Mutational analysis of a minibinder against lumazine synthase

The target is bacterial 6,7-dimethyl-8-ribityllumazine synthase, represented by this sequence: MTSTDTTSSKQTVAFIQACWHRDIVDRCKESFQKEMSSRSDINVECFEVAGAFEIPLHAKLLAQTGKYAAIVGAGLVTNSGIYRHEYVAQAVVSGLMQVQLETTTPVFSVVLTPHNFHNSEEHISFFREHFVVKGAEAASACISTLASLAKLKA

The starting design is a 67-residue minibinder: MTLNELLQQYRDKGYKIYEVYKGEVPMEDGEIRYLAYIEFYEYDEEDGEYEEDDDLVRFETKEDLLN

This is the structural model for those sequences.
């Protein structure tokens, strides 16, 4: 009998981003990918959705596949749409929490909802750098949480 | 005005500061701007609950941002 027990049963994490402000949110994706690859062998699959409102549904469908050990949702929601800013933020956060609990899949949110975002070089440049930080923080949280949950299941 | 002086003004207004992120951010022309992103809660008496709010604030010098 010969079996390779060197299977890299890599865990896979889904990274879902809203398409608005792509030049900013991509920094979060890139930072998350870099941190995950430097600190783990976890594979990252990226998905893009039309807006933050679509993240919770996409997360639920991905979690239901059973393929993903964790899910990250990322976006920048500014106060300029048809819906009140606070309503969008509340709906997305509540939806992501519900997905996590219903599917027992860890969900991390990097959906920022600044009330006073302006389309100025200053705001864009700050949030671009800020999302690099948030991407690394999400990766750290993801790695730490997956390790903690593994101990619970041991 | 320093960051600490600004934060004290926020506290004097009753704001509950949640997070402060600092950045020394280069602009396209090479100028460095000293910025703080402040997240806080403000009590909304009409709704009877705390509401989230935030500000991005520019400081004139690195020392003002760091103090």
């Amino acid at each position: 009998m010969t079996s390779t027990d060197t299977t890299s049963s890599k865990q896979t994490v889904a990274f879902i981003q809203a398409c608005w402000h792509r030049d900013i949110v991509d920094r979060c994706k890139e930072s998350f990918q870099k941190e995950m690859s430097s600190r783990s062998d976890i594979n990252v699959e990226c998905f893009e959705v039309a807006g933050a409102f679509e993240i919770p549904l996409h997360a639920k469908l991905l979690a239901q596949t059973g393929k993903y050990a964790a899910i990250v949702g990322a976006g920048l929601v500014t106060n300029s749409g048809i819906y009140r800013h606070e309503y969008v933020a509340q709906a997305v956060v509540s939806g992501l929490m519900q997905v996590q609990l219903e599917t027992t899949t860890p969900v991390f949110s990097v959906v920022l909802t600044p009330h006073n975002f302006h389309n100025s070089e200053e705001h864009i440049s700050f949030f671009r750098e800020h999302f690099v930080v948030k991407g690394a923080e999400a990766a750290s949280a993801c790695i730490s949480t997956l390790a903690s949950l593994a101990k619970l299941k041991a | 005005m320093t960051l600490n002086e600004l934060l004290q003004q926020y506290r004097d207004k009753g704001y509950k500061i949640y997070e402060v992120y600092k950045g020394e951010v280069p602009m396209e022309d090479g100028e460095i701007r000293y910025l703080a992103y402040i997240e806080f809660y403000e009590y909304d008496e009409e709704d009877g609950e705390y509401e989230e709010d935030d500000d991005l604030v520019r400081f004139e010098t690195k020392e003002d941002l760091l103090n």

The site comprises a target loop around H115 and N116 and a helical stretch from E121 to K134, where F126 and F127 lie among charged and polar residues. The binder meets it with three strands. The first two face the helical stretch, and the third also reaches the loop.

All structures are modeled, so every effect on binding is a prediction rather than a measurement. Each variant is made from, and compared with, the best design so far, called the reference. Mutations always refer to the binder and are carried forward only where stated.

The first variant carries Y37R, replacing a second-strand tyrosine that rests against target F126, F127 and H130. The model says the interface is about as strong as before, and the starting design remains the reference. Arginine keeps both phenylalanine contacts and gives up H130, which suggests that its long aliphatic stem can stand in for the ring.

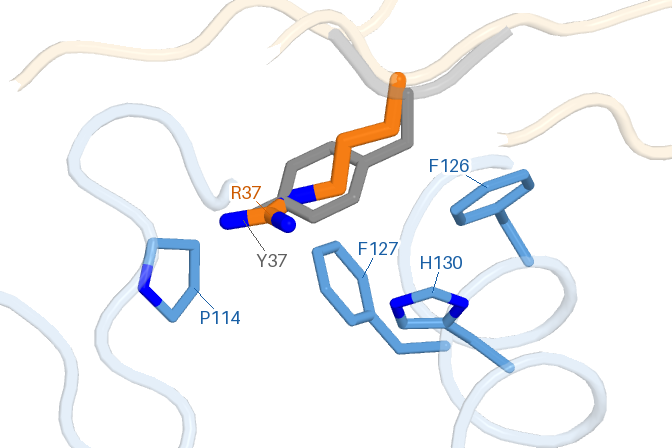
Y37R beside target F126, F127 and H130, with the old side chain gray, the new one orange and target residues blue. Only one of the repeated predictions is pictured each time, with dashes for its possible hydrogen bonds; the discussion ignores those that don't recur across predictions.

L35R/L56M changes two leucines: L35 on the second strand touches target E122 and F126, and L56 on the third touches target H123 and F126. The predicted outcome is a large loss of affinity, and the binder can no longer be placed reliably. A charge in this hydrophobic contact may be costly, but the two mutations cannot be judged separately.

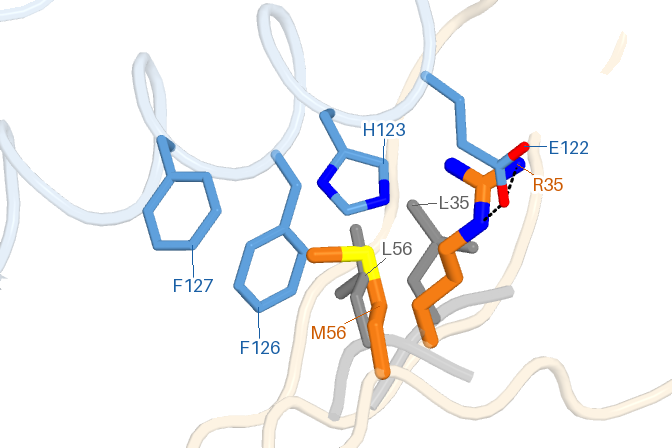
L35R and L56M with target E122, H123, F126 and F127.

In M27F/D54E, the first-strand methionine being replaced lies against target E121 and E122, while the third-strand aspartate touches target P114 and hydrogen-bonds with H115 and N116. The computed effect is unfavorable for binding. F27 meets target E122 and S125, E54 bonds to target H118 instead, and binder E28 loses its hold on target E121. The longer acid may fit the loop poorly, although the phenylalanine could equally be responsible.

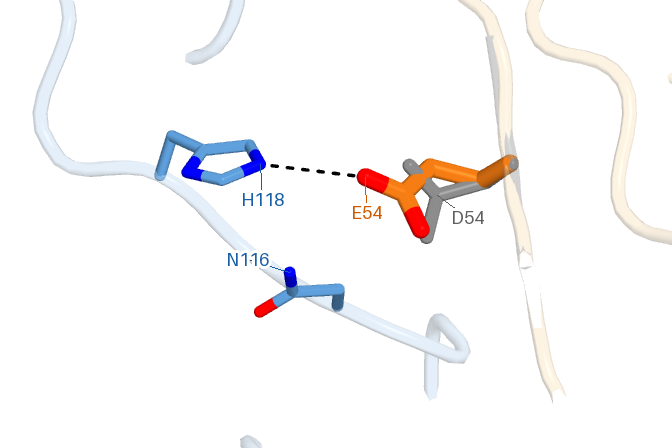
D54E near target N116 and H118, with the old binder superimposed on the new pose.

D53E/L56G alters the third strand, where D53 only grazes target H115 and N116, and L56 sits against target H123 and F126. The model says the pair greatly weakens the interface, leaving no trustworthy bound arrangement. Glycine removes a hydrophobic side chain and tends to destabilize strands, making it the likelier cause, though it is not tested alone.

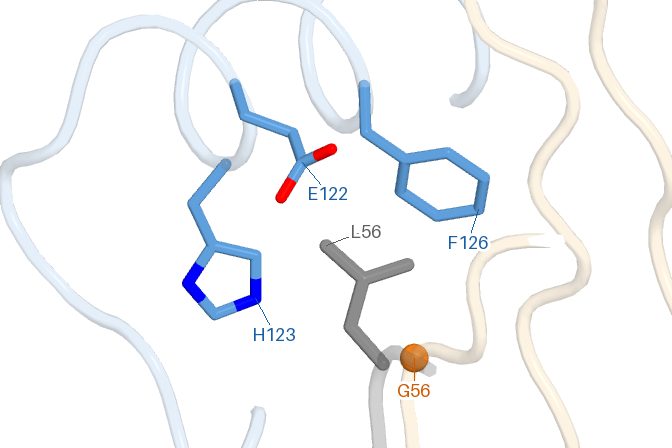
L56G with target E122, H123 and F126.

L35F changes only the leucine that contacts target E122 and F126. The predicted outcome is a gain of affinity, and this variant becomes the reference. The phenylalanine keeps the same partners, while binder M27 reaches target S125 and binder R58 forms a salt bridge with target E122. An aromatic ring probably covers F126 more fully than leucine does.

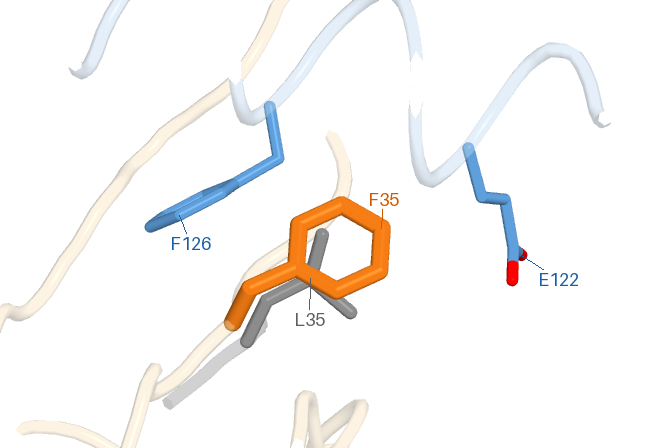
L35F beside target E122 and F126.

G23L/D47E replaces a first-strand glycine that scarcely reaches target F126 and a loop aspartate with no lasting target contact. The computed effect is favorable for binding, and both mutations enter the reference. L23 lies against target F126, E129 and H130, whereas E47 still has no regular partner. The contacts suggest that leucine fills space left empty by glycine, although no variant isolates its contribution.

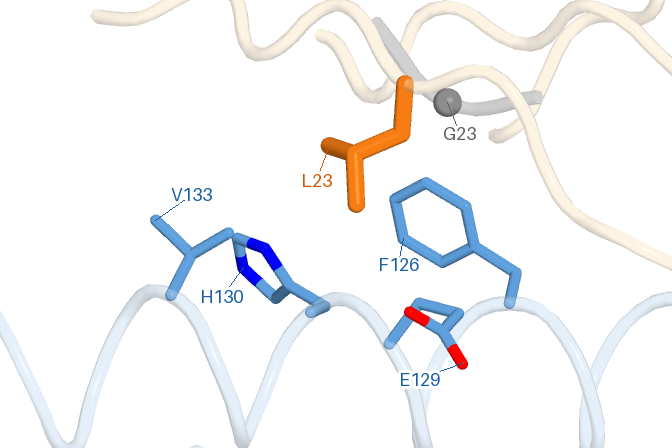
G23L among target F126, E129, H130 and V133.

F35W/D54S exchanges the ring on target E122 and F126, together with the aspartate that bonds to the backbone of target H115 and N116. According to the model, the interface becomes much weaker. Tryptophan retains the same partners, but serine only brushes the loop and loses the hydrogen bonds. Both a short reach at position 54 and excess bulk at 35 may contribute.

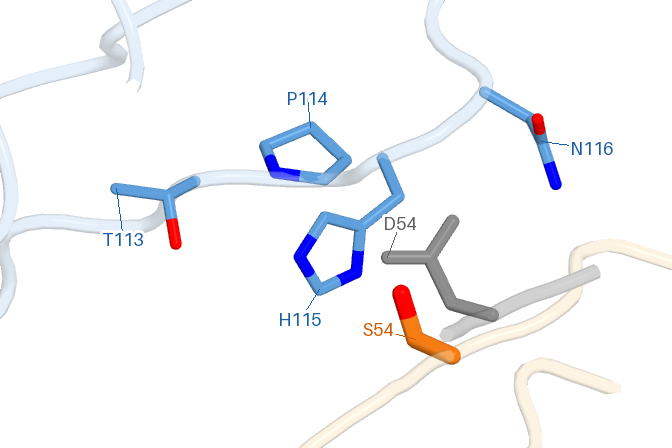
D54S beside target T113, P114, H115 and N116.

V25L/R58E affects a first-strand valine touching target S125, F126 and E129, and the third-strand arginine paired with target E122. A large loss of affinity is predicted. L25 no longer meets F126, and E58 makes no persistent contact. Reversing the charge plausibly turns attraction to E122 into repulsion, and leucine may fit the valine's space poorly.

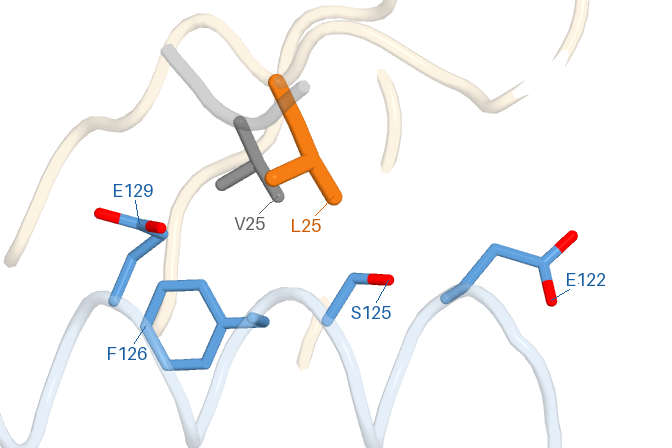
V25L with target E122, S125, F126 and E129.

P26H replaces a first-strand proline that leans on target E129. The expected effect is unfavorable for binding. Residue 26 now makes a backbone hydrogen bond with E129, and binder E28 gains a salt bridge to target R128. These added contacts do not explain the decline, which may reflect the loss of proline's backbone restraint.

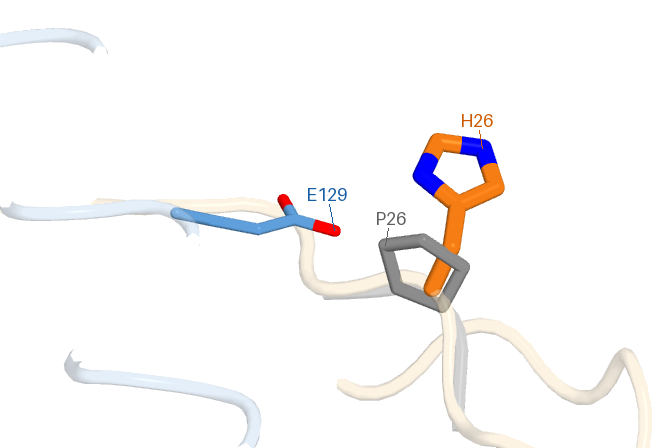
P26H next to target E129.

L23F puts a ring in place of the leucine lying across target F126, E129 and H130. The model says this severely weakens the interface, and it finds no dependable placement for the binder. The space that accepts leucine is perhaps too confined for a wider, rigid side chain.

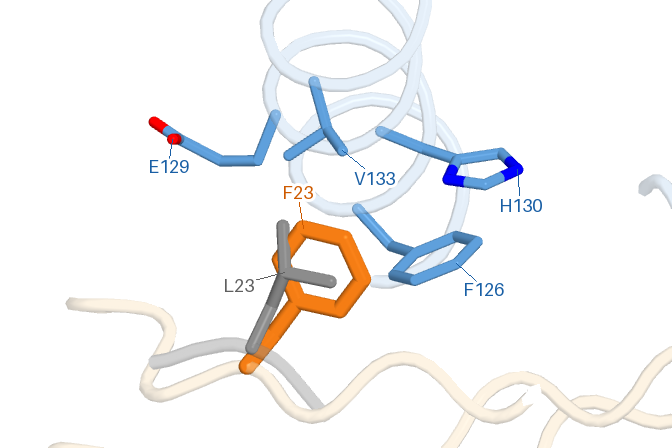
L23F with target F126, E129, H130 and V133.

F35Y adds a hydroxyl to the ring contacting target E122 and F126. Predicted affinity is essentially unchanged, and the reference keeps phenylalanine. Tyrosine preserves both contacts and hydrogen-bonds to E122, but binder R33 loses its salt bridge to that residue. One polar interaction seems to be traded for another.

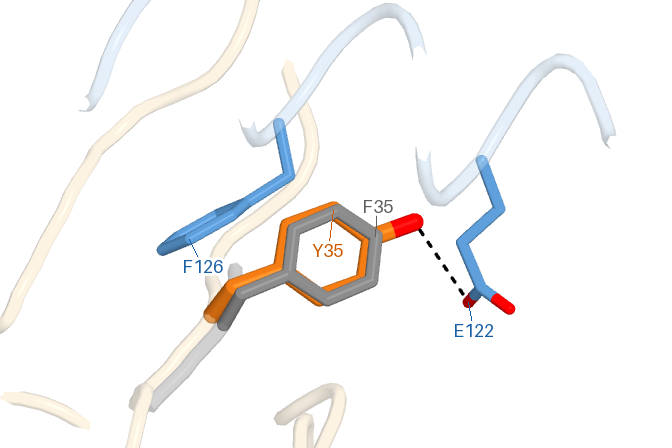
F35Y beside target E122 and F126.

K22P replaces a first-strand lysine that has no sustained contact with the target. The computed effect is favorable for binding, and the variant becomes the reference. Proline also stays off the target. Elsewhere, binder E52 gains contact with target H115 and binder D54 adds a hydrogen bond to target N116, while binder Y37 leaves target H130. The benefit is presumably indirect, perhaps through a more restrained backbone.

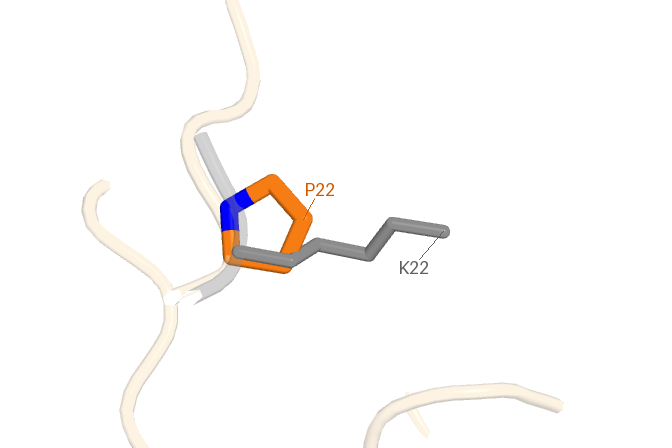
K22P, with no target residue near enough to be drawn.

Y37N/R58E removes the tyrosine on target F126 and F127 and the arginine bridging to target E122. The model says the pair weakens the interface. Asparagine reaches only F126, and glutamate has no stable partner. Reduced hydrophobic coverage and the missing salt bridge are both plausible causes.

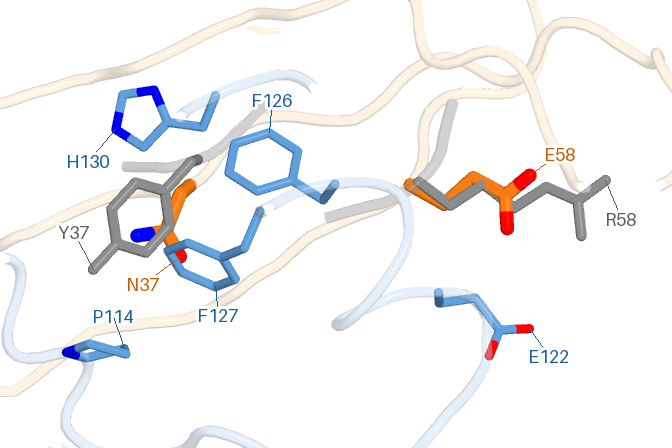
Y37N and R58E with target E122, F126, F127 and H130.

F35W, now on its own, enlarges the ring against target E122 and F126. The predicted outcome is a loss of affinity. Tryptophan touches both residues, but binder R33 and R58 lose their salt bridges to E122, and binder Y21 loses its hydrogen bond to target K134. The double ring probably displaces neighbors that phenylalanine leaves in position.

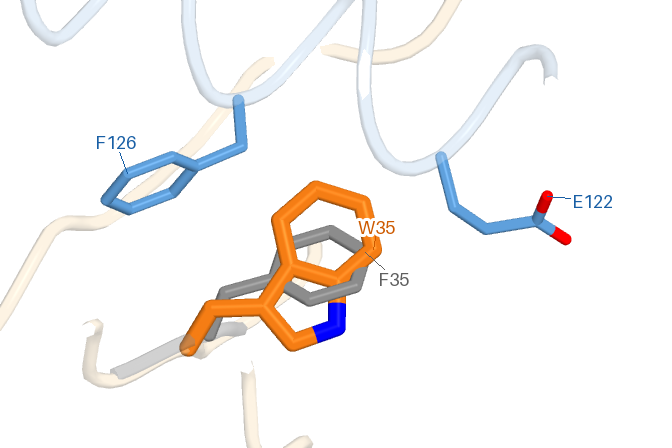
F35W beside target E122 and F126.

P26W substitutes tryptophan for the proline resting on target E129. The modeled effect is unfavorable for binding. Despite its size, tryptophan finds no lasting contact, and binder V25 also loses E129. Together with P26H, this suggests that proline helps shape the strand against the helix.

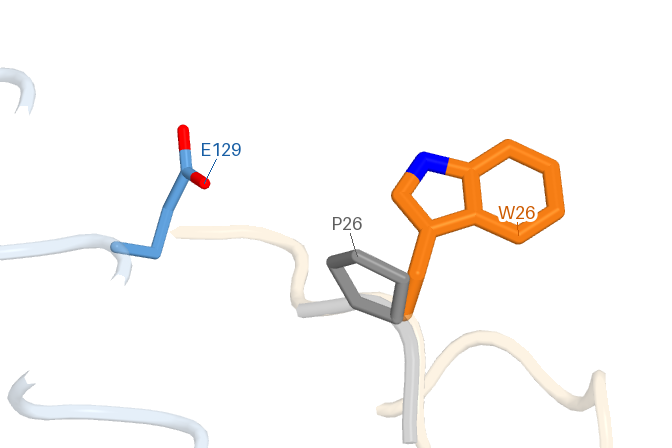
P26W next to target E129.

D29K/L56H changes a loop aspartate at the fringe of target E121 and the leucine on target H123 and F126. The model says the interface is greatly weakened. Lysine makes no consistent contact, and histidine keeps the leucine's partners, while binder E52 and D53 lose contacts with the target loop. A polar ring may be a poor substitute at this hydrophobic position, though the pairing leaves that uncertain.

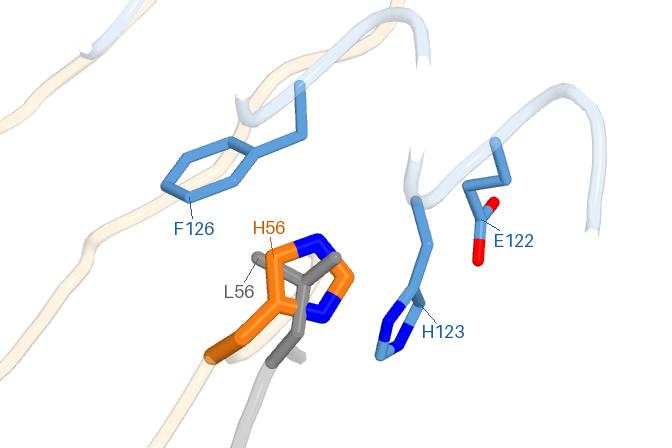
L56H with target E122, H123 and F126.

D54W replaces the aspartate that touches target P114 and hydrogen-bonds with H115 and N116. The prediction is a large loss of affinity. Tryptophan spreads over these residues and reaches target H123 and F127, but makes none of the hydrogen bonds. Broader contact apparently cannot replace a small carboxylate matched to the loop's backbone.

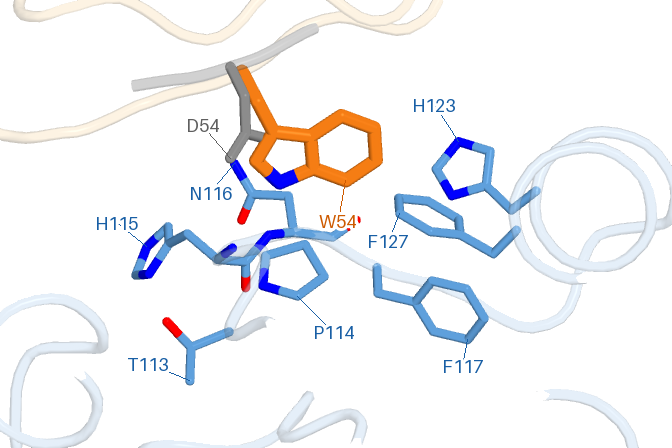
D54W among target P114, H115, N116, H123 and F127.

V25T introduces a hydroxyl where valine meets target S125, F126 and E129. The computed effect is roughly neutral for binding, and valine is retained. Threonine keeps only the S125 contact. Since the two side chains are nearly the same shape, size may matter more here than hydrophobicity.

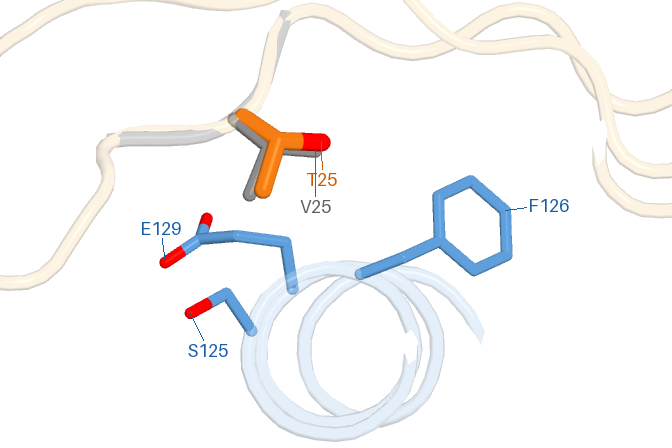
V25T beside target S125, F126 and E129.

V25I adds one carbon to the same valine, which rests on target S125, F126 and E129. The model says this sharply weakens the interface. Isoleucine keeps those partners, and binder Y21 loses its hydrogen bond to target K134. The contacts hardly account for so large an effect, but crowding would fit the results for both threonine and the leucine-containing variant.

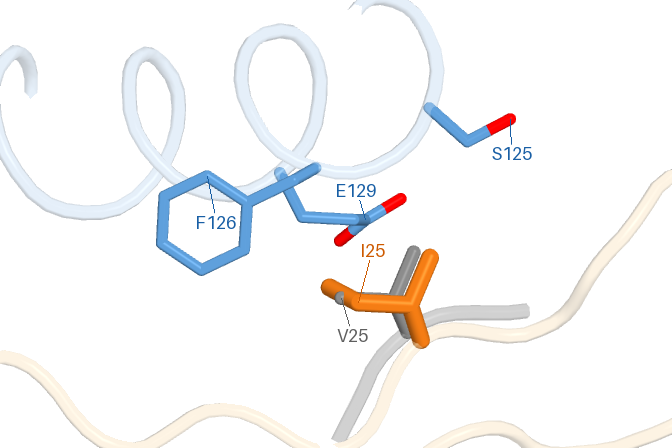
V25I beside target S125, F126 and E129.

The best design overall carries K22P/G23L/L35F/D47E. It is predicted to bind far better than the starting design, and its interface is modeled with confidence.

Its sequence is: MTLNELLQQYRDKGYKIYEVYPLEVPMEDGEIRYFAYIEFYEYDEEEGEYEEDDDLVRFETKEDLLN

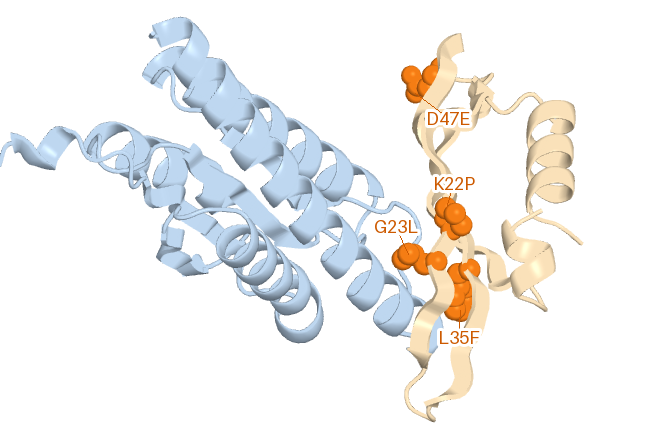
The final complex, with the target pale blue, the binder pale orange and side chains that differ from the start shown as orange spheres.

The predictions favor a binder that surrounds target F126 with closely fitted, mostly hydrophobic side chains: leucine at 23, valine or threonine at 25, phenylalanine or tyrosine at 35, and tyrosine or arginine at 37. Leucine also appears preferred at 56, although it is only ever changed alongside another residue. Around this patch, the favored design holds the target's H115 and N116 with D54, pairs R33 and R58 with target E122, and bonds Y21 to target K134. Prolines are favored at 22 and 26, possibly for their effect on the backbone.

The predictions argue against further bulk, particularly phenylalanine at 23, isoleucine at 25 and tryptophan at 26, 35 or 54. Less directly, the paired mutations warn against a charge at 35, an acid at 58 and any replacement of L56. On this surface, the models favor filling open space while preserving the hydrogen bonds to the target loop and the positive charge beside target E122.